The target is an archaeal protein containing an ArnR1-like winged helix-turn-helix domain.

Target sequence: MAEILEIAKSGTLKTQIMYKANLSFAQLNEYLKFMLKTKLLDKFYANGKEIYGSTKKGKDFLNRHSELTQLLKDPENSKNSVKIPPANLLK

Starting binder, a 93-residue minibinder: SEAWFAFAVDLIQELIDEALDNPPTPETMAQNRKILRMIMAGGPTDKAGLRRFKREADKVFRKAERRVKGDPEKLAIVKAMKRLFLEVMPEFQ

The two are predicted to dock like this:
């Protein structure tokens, strides 16, 4: 899920999300539905094309995920544990 | 399975539209081939389902050819994308 938000930071096509995140057809459909419903992604139309972009909520999620990932990778500097839900527990 | 056909056709249409706006390179054609293979991998495995998908995709390509009729550069792009789709489709083997 974080990978999709990263790919879509600047607006991206469905086929590019599928390709870059190496998603199956079923996974692509499932992730897009969920992320649109939860407002992590928005859908726009530009030049008659559907463009997917990370929302403010999605970018905030991505930033928190990145901060927590760095804390977990450097335990000497990670004195305070921070709880986050795993990305795949969203329903 | 109606949702699969609609979504798969939508993805093929998106590839065509992108190729028309940004003429493909050998690198982007390889990317398009992989995307088409990924679409096919999620679809029907029976003969009837594959024939239906081919008919729906063929409608998309014919519509695109009519839309760019009179523009030889764009028509060549649509035909290249159609050839790529036919290479990925097992029914033509």
């Amino acid at each position: 899920m974080a990978e999709i938000l990263e790919i879509a930071k600047s607006g991206t096509l469905k086929t590019q999300i599928m390709y870059k995140a190496n998603l199956s057809f079923a996974q692509l459909n499932e992730y897009l539905k969920f992320m649109l419903k939860t407002k992590l992604l928005d859908k726009f139309y530009a030049n008659g094309k559907e463009i997917y972009g990370s929302t403010k909520k999605g970018k905030d999620f991505l930033n928190r995920h990145s901060e927590l990932t760095q804390l977990l990778k450097d335990p000497e500097n990670s004195k305070n544990s921070v709880k986050i839900p795993p990305a795949n527990l969203l329903k | 399975s109606e949702a699969w056909f609609a979504f798969a056709v939508d993805l093929i249409q998106e590839l065509i539209d992108e190729a028309l706006d940004n003429p493909p390179t050998p690198e982007t054609m390889a990317q398009n081939r992989k995307i088409l293979r990924m679409i096919m991998a999620g679809g029907p495995t029976d003969k009837a389902g594959l024939r239906r998908f081919k008919r729906e995709a063929d409608k998309v390509f014919r519509k695109a050819e009519r839309r760019v009729k009179g523009d030889p550069e764009k028509l060549a792009i649509v035909k290249a994308m159609k050839r790529l789709f036919l290479e990925v489709m097992p029914e033509f083997q």

The site on the target is mostly helical. It combines hydrophobic side chains (M18, Y19, F25, L28) with polar ones (K14, T15, Q16), while loops contribute L13, N22 and L23, and a strand adds K49 and E50. The binder meets this surface with its first two helices.

Each design makes one or more swaps in the parent, the best binder so far, and only a design that improves on the parent replaces it. All structures and binding effects here are computed predictions, not measurements.

## Design 1: I39->N

In binder helix 2, I39 rests against target M18. For the binder in complex with the target, I39->N is predicted to be an affinity-reducing change. No reliable pose emerges, but polar asparagine is probably a poor partner for a greasy methionine.

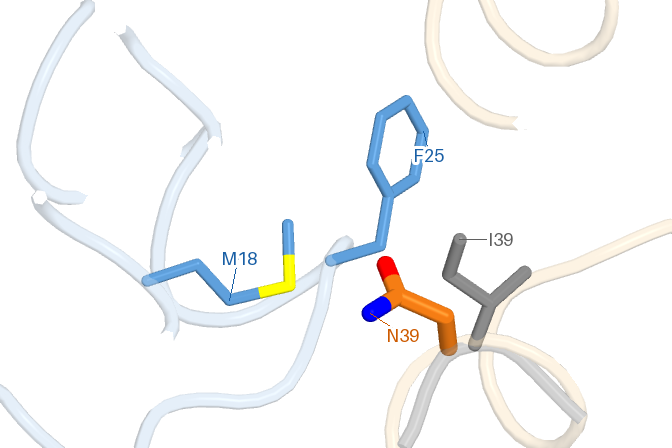
I39->N beside target M18 and F25, with the old side chain gray, the new one orange and target residues blue. Each close-up shows one of several predicted models, with close polar atoms joined by dashes; a bond that most other predictions lack is treated as absent in the text.

## Design 2: E18->D

In binder helix 1, E18 touches target L13 and forms a salt bridge with target K49. Carrying E18->D, the binder is expected to bind worse than the parent. Its placement is uncertain. Aspartate keeps the charge but is one carbon shorter, so reach may matter here.

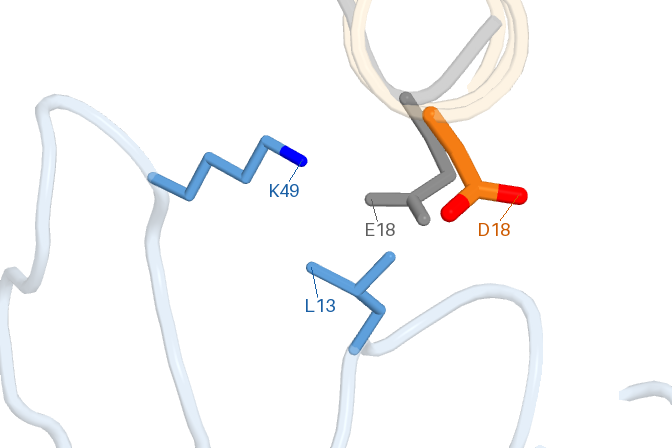
E18->D with target L13 and K49.

## Design 3: D21->T

One turn along, binder D21 also pairs with target K49. Modelled engagement of the target wanes with D21->T. The new contacts cannot be read with confidence, though a short, uncharged threonine is unlikely to replace the salt bridge.

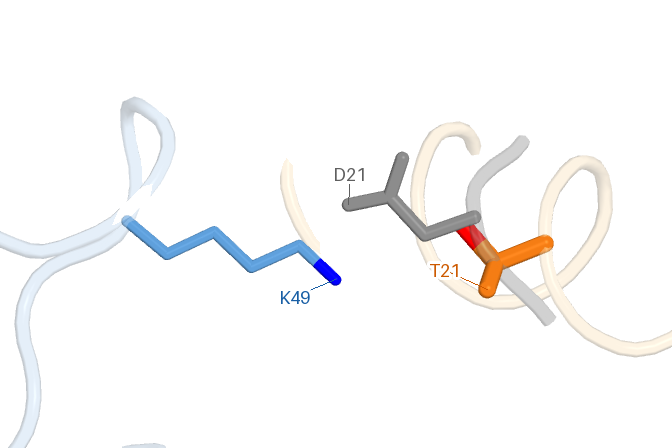
D21->T with target K49.

## Design 4: I16->V + M40->L

Neither binder I16, in helix 1, nor M40, in helix 2, keeps steady contact with the target. The predicted result for binding is a gain over the parent, so both swaps carry forward.

The new residues also stay off the target, but binder I39 now reaches target F25. The helices may settle differently, although neither swap can be credited alone.

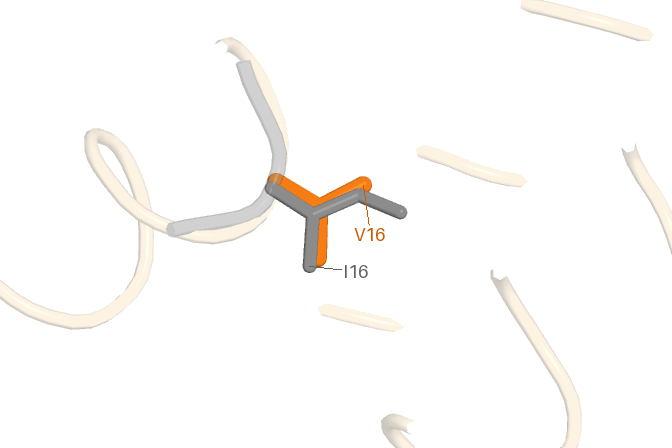
I16->V, with no target residue near enough to draw.

## Design 5: Q31->R

In binder helix 2, Q31 hydrogen-bonds to target Q16 and lies against target Y19. Q31->R is computed to reduce affinity. With no dependable pose, the reason is tentative: arginine may be too long, or its charge unwelcome, between these neutral partners.

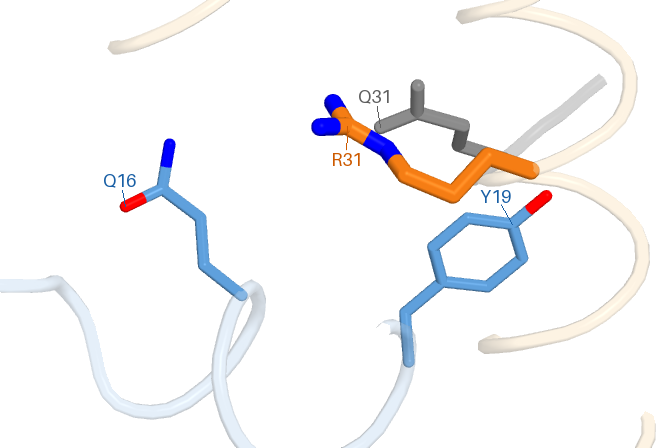
Q31->R with target Q16 and Y19.

## Design 6: D21->N

Binder D21 lies against target K49 and pairs with its charge. With D21->N, the binder is predicted to bind less well than the parent, and its pose is unresolved. Asparagine nearly matches aspartate in shape, suggesting that a side chain this short needs its charge to hold the lysine.

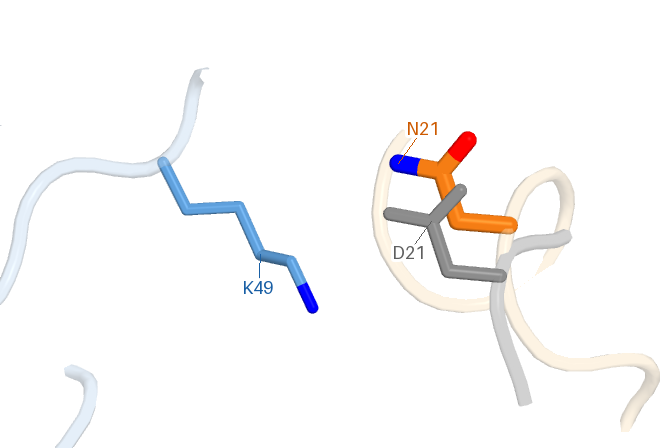
D21->N with target K49.

## Design 7: L15->I

In binder helix 1, L15 touches target T15. Predicted engagement persists essentially unchanged with L15->I, and the parent stays. Isoleucine meets the same threonine, so this contact seems indifferent to where the side chain branches.

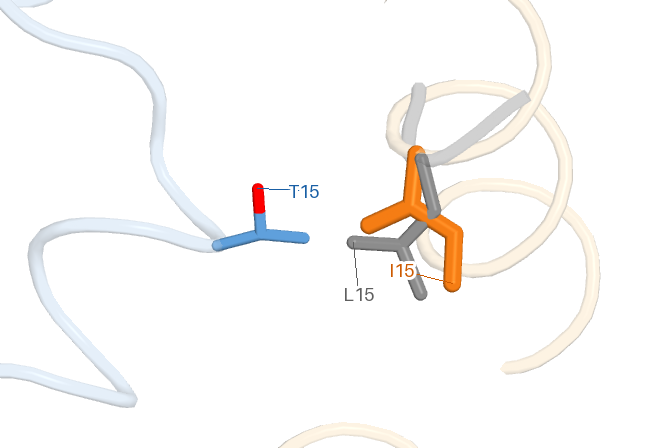
L15->I with target T15.

## Design 8: L11->S

In binder helix 1, L11 sits among target K14, T15, F25 and L28. For L11->S, the computed result is a large gain in binding, and this design becomes the parent.

Serine hydrogen-bonds to target K14. Nearby, binder F7 trades target N29 for M18, and binder D10 settles against target K14. Binder A8 loses target F25, and binder E14 loses its bond to the backbone of target K14. A small polar residue may let its neighbors fit better than leucine does: touching many residues need not mean suiting them.

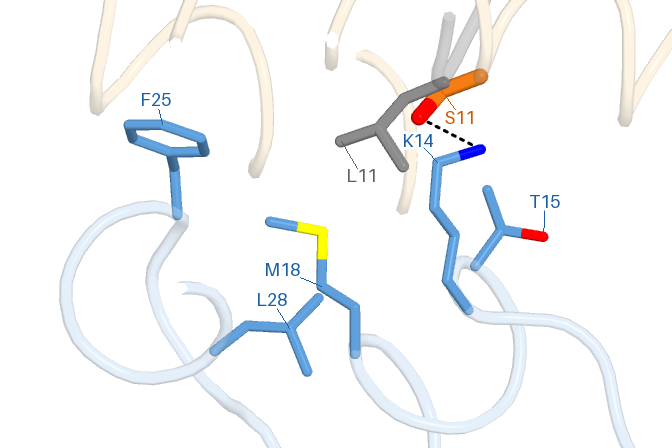
L11->S with target K14, T15, M18, F25 and L28.

## Design 9: R37->Q

Binder R37, in helix 2, has no lasting contact with the target. R37->Q is predicted to be affinity-neutral and is not kept. Glutamine finds no partner either, which may be why removing the charge matters little.

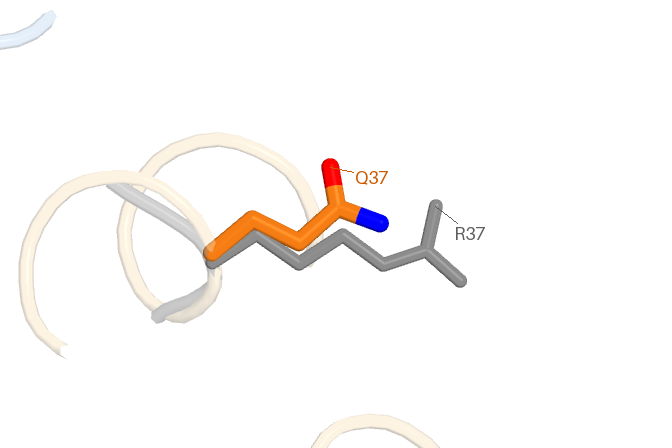
R37->Q, with no target residue near enough to draw.

## Design 10: A3->R + F7->S

Early in binder helix 1, A3 grazes target F25, while F7 nestles among target K14, M18, F25 and L28. Carrying A3->R + F7->S, the binder is expected to bind far worse than the parent.

The arginine makes no stable contact. The serine hydrogen-bonds to target K14 and touches F25, but gives up M18 and L28. Binder D10 loses its hold on target K14, and new contacts from binder I35 and I39 do not compensate. Losing the aromatic ring is the likely cause, though the swaps are not separated.

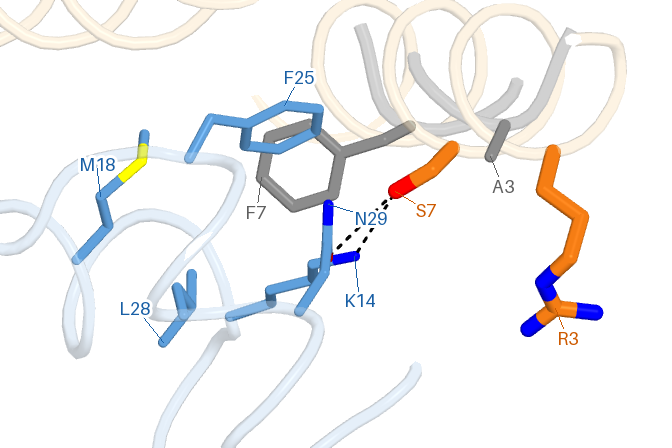
A3->R + F7->S with target K14, M18, F25, L28 and N29.

## Design 11: D21->Q

Binder D21 still forms its salt bridge with target K49. Modelled engagement holds about level with D21->Q, so aspartate stays. Glutamine hydrogen-bonds to the same lysine. Its extra reach may offset the missing charge where threonine and asparagine cannot, although those were tried in earlier parents.

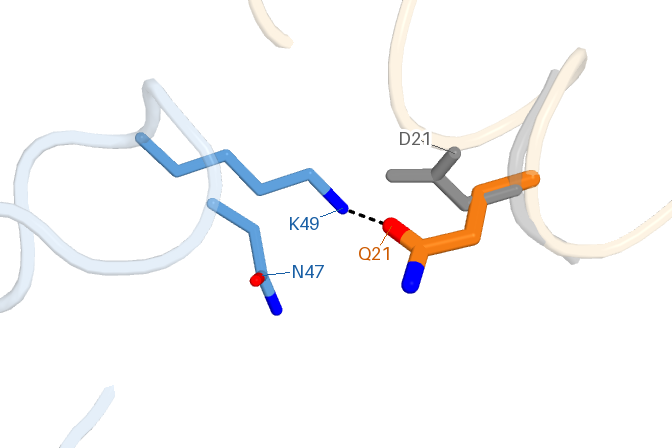
D21->Q with target N47 and K49.

## Design 12: S11->K + Q31->N

Binder S11 hydrogen-bonds to target K14, and binder Q31 meets target Q16 and Y19. The predicted result of S11->K + Q31->N is a large loss of binding relative to the parent. No trustworthy pose is found. Lysine could crowd and repel target K14, and asparagine could fall short of target Q16; either or both may be responsible.

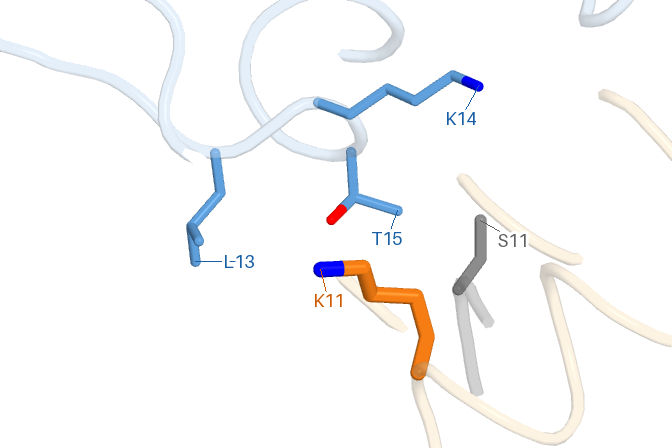
S11->K with target L13, K14 and T15.

## Design 13: S11->A + L40->M

This pair removes the binder S11 hydroxyl that bonds to target K14 and restores methionine at binder position 40, off the interface. S11->A + L40->M is computed to lower affinity.

Alanine only brushes target K14 and T15, methionine makes no steady contact, and binder Q31 loses its bond to target Q16. Serine may offer more than smallness, but the reversal at position 40 could also contribute.

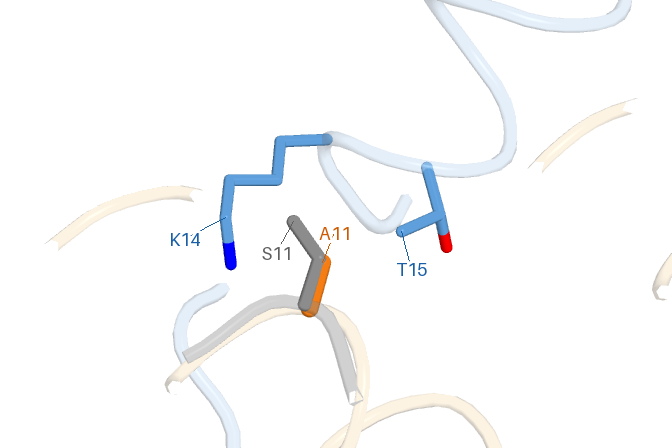
S11->A with target K14 and T15.

## Design 14: W4->Y

Near the start of binder helix 1, W4 leans on target F25. With W4->Y, the binder is predicted to bind more weakly than the parent. Tyrosine keeps that contact, but its smaller ring probably covers the phenylalanine less fully.

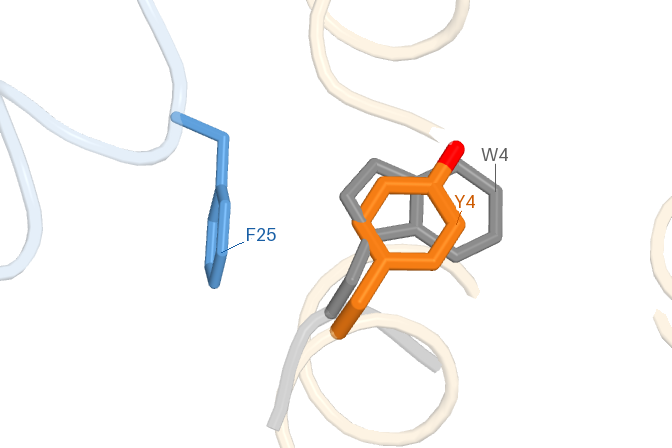
W4->Y with target F25.

## Design 15: P90->A

Binder P90 lies in helix 4, away from the target. Computed engagement intensifies with P90->A, and the swap joins the parent. Alanine does not touch the target either, so contacts do not explain the gain. It suits a helix better than proline and may steady the fold.

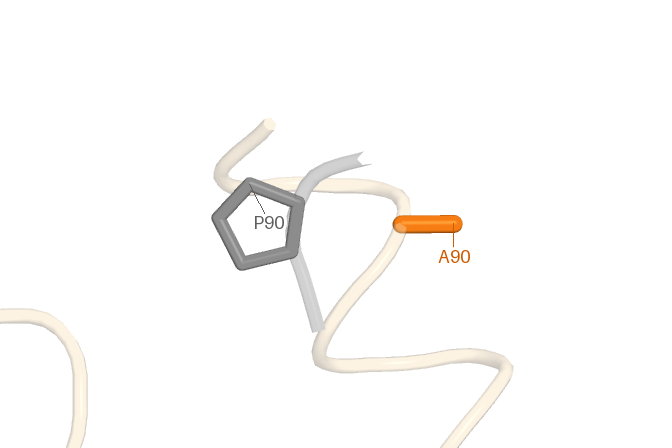
P90->A, with no target residue near enough to draw.

## Design 16: E14->R

In binder helix 1, E14 lies against target L13 and T15, forms a salt bridge with target K14, and hydrogen-bonds to the side chain and backbone of target T15. For E14->R, the modelled result is a steep loss of binding.

Arginine keeps target L13 but sits against the like charge of target K49, while binder D10 and S11 both lose their bonds to target K14. Reversing the charge appears to unravel the surrounding polar network.

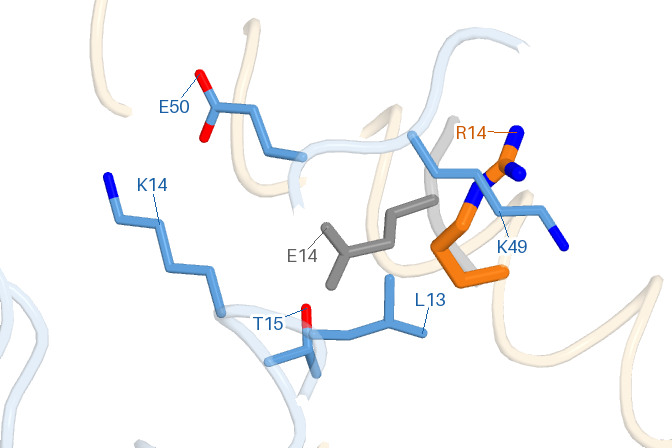
E14->R with target L13, K14, T15, K49 and E50.

## Design 17: E14->L

The same binder glutamate, partner to target L13, K14 and T15, now becomes hydrophobic. E14->L is predicted to reduce affinity sharply.

Leucine touches target L13 and K49. Binder F7 and S11 pick up target T15, but binder D10 again loses its salt bridge. Since a neutral residue also fares badly, the likely problem in both designs is the missing carboxylate and its bonds.

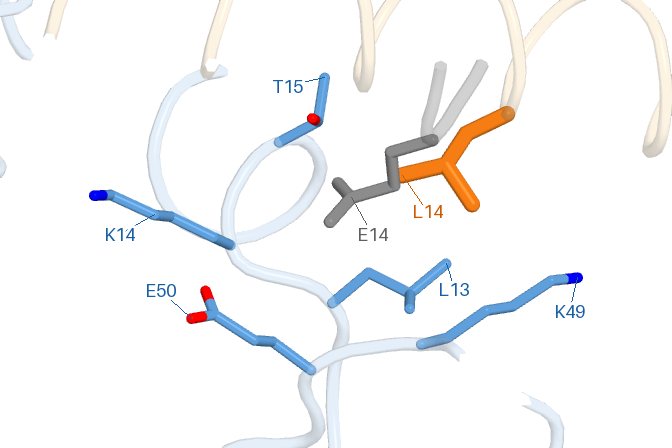
E14->L with target L13, K14, T15, K49 and E50.

## Design 18: I35->M

In binder helix 2, I35 fits against target T15 and Y19. Carrying I35->M, the binder is expected to bind much worse than the parent.

Methionine keeps both partners, yet packing is lost between binder D10 and target K14, and between binder M38 and target L23. Compact, branched isoleucine may set a spacing that the longer, flexible chain disturbs.

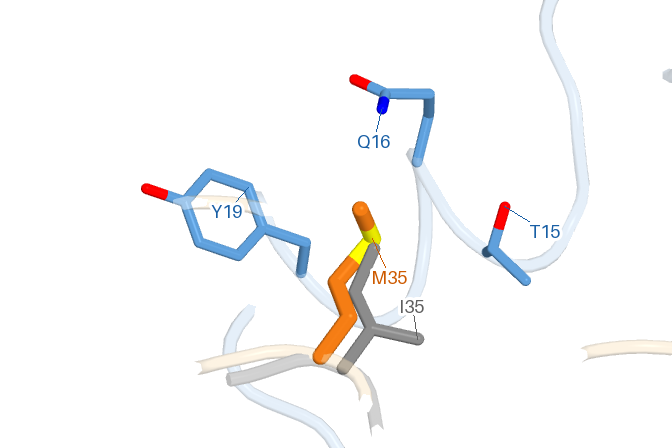
I35->M with target T15, Q16 and Y19.

## Design 19: F7->Y

Binder F7 is surrounded by target K14, M18, F25 and L28. Predicted engagement weakens with F7->Y. Tyrosine touches the same residues, so the contacts offer no explanation, though its hydroxyl may be costly to place in such a nonpolar patch.

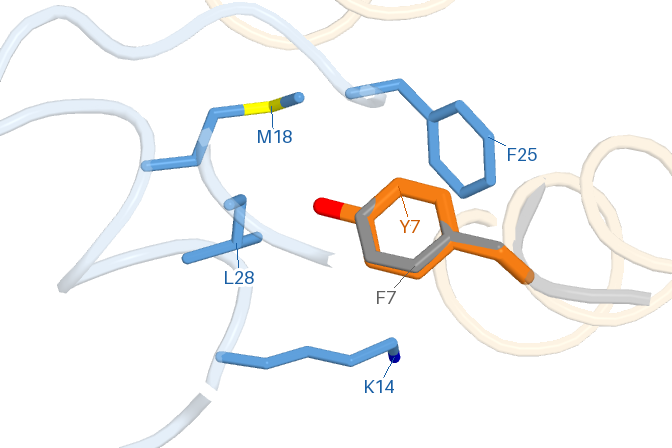
F7->Y with target K14, M18, F25 and L28.

## The resulting binder and what the target wants

The best design carries L11->S + I16->V + M40->L + P90->A. Its interface is confidently modelled, and it is predicted to bind far better than the start.

Final sequence: SEAWFAFAVDSIQELVDEALDNPPTPETMAQNRKILRMILAGGPTDKAGLRRFKREADKVFRKAERRVKGDPEKLAIVKAMKRLFLEVMAEFQ

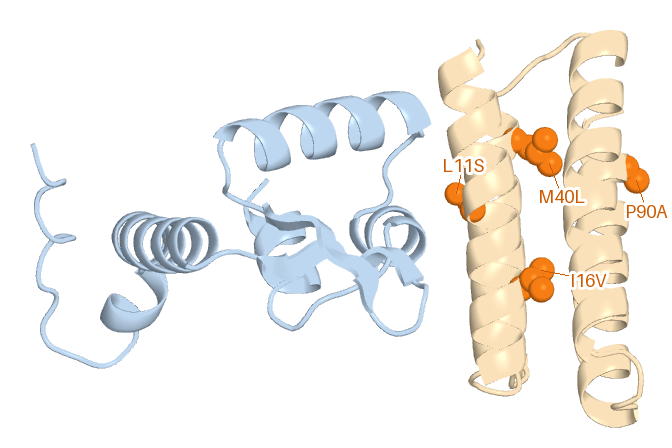
The final complex, with the target pale blue, the binder pale orange and side chains that differ from the start as orange spheres.

On the polar side of the site, the predictions favor binder D10, S11 and E14 gathered around target K14, with the glutamate also bonding to target T15. Position 11 does best small and polar. Toward target K49, they favor glutamate at binder position 18 and aspartate or glutamine at 21. Glutamine at binder position 31 suits target Y19.

On the hydrophobic side, they favor binder W4 on target F25, binder F7 against target M18, F25 and L28, binder I35 on target T15 and Y19, and binder I39 on target M18. Binder position 15 accepts leucine or isoleucine. Binder D10, K34 and M38 make contacts but are never varied, so their preferences remain open.

The predictions argue against removing the acid at binder position 14, shortening it at 18, placing short neutral residues at 21 or arginine at 31, adding polarity at 4, 7 or 39, and using methionine at 35. They also reward some swaps outside the interface, possibly because these support the fold that presents it.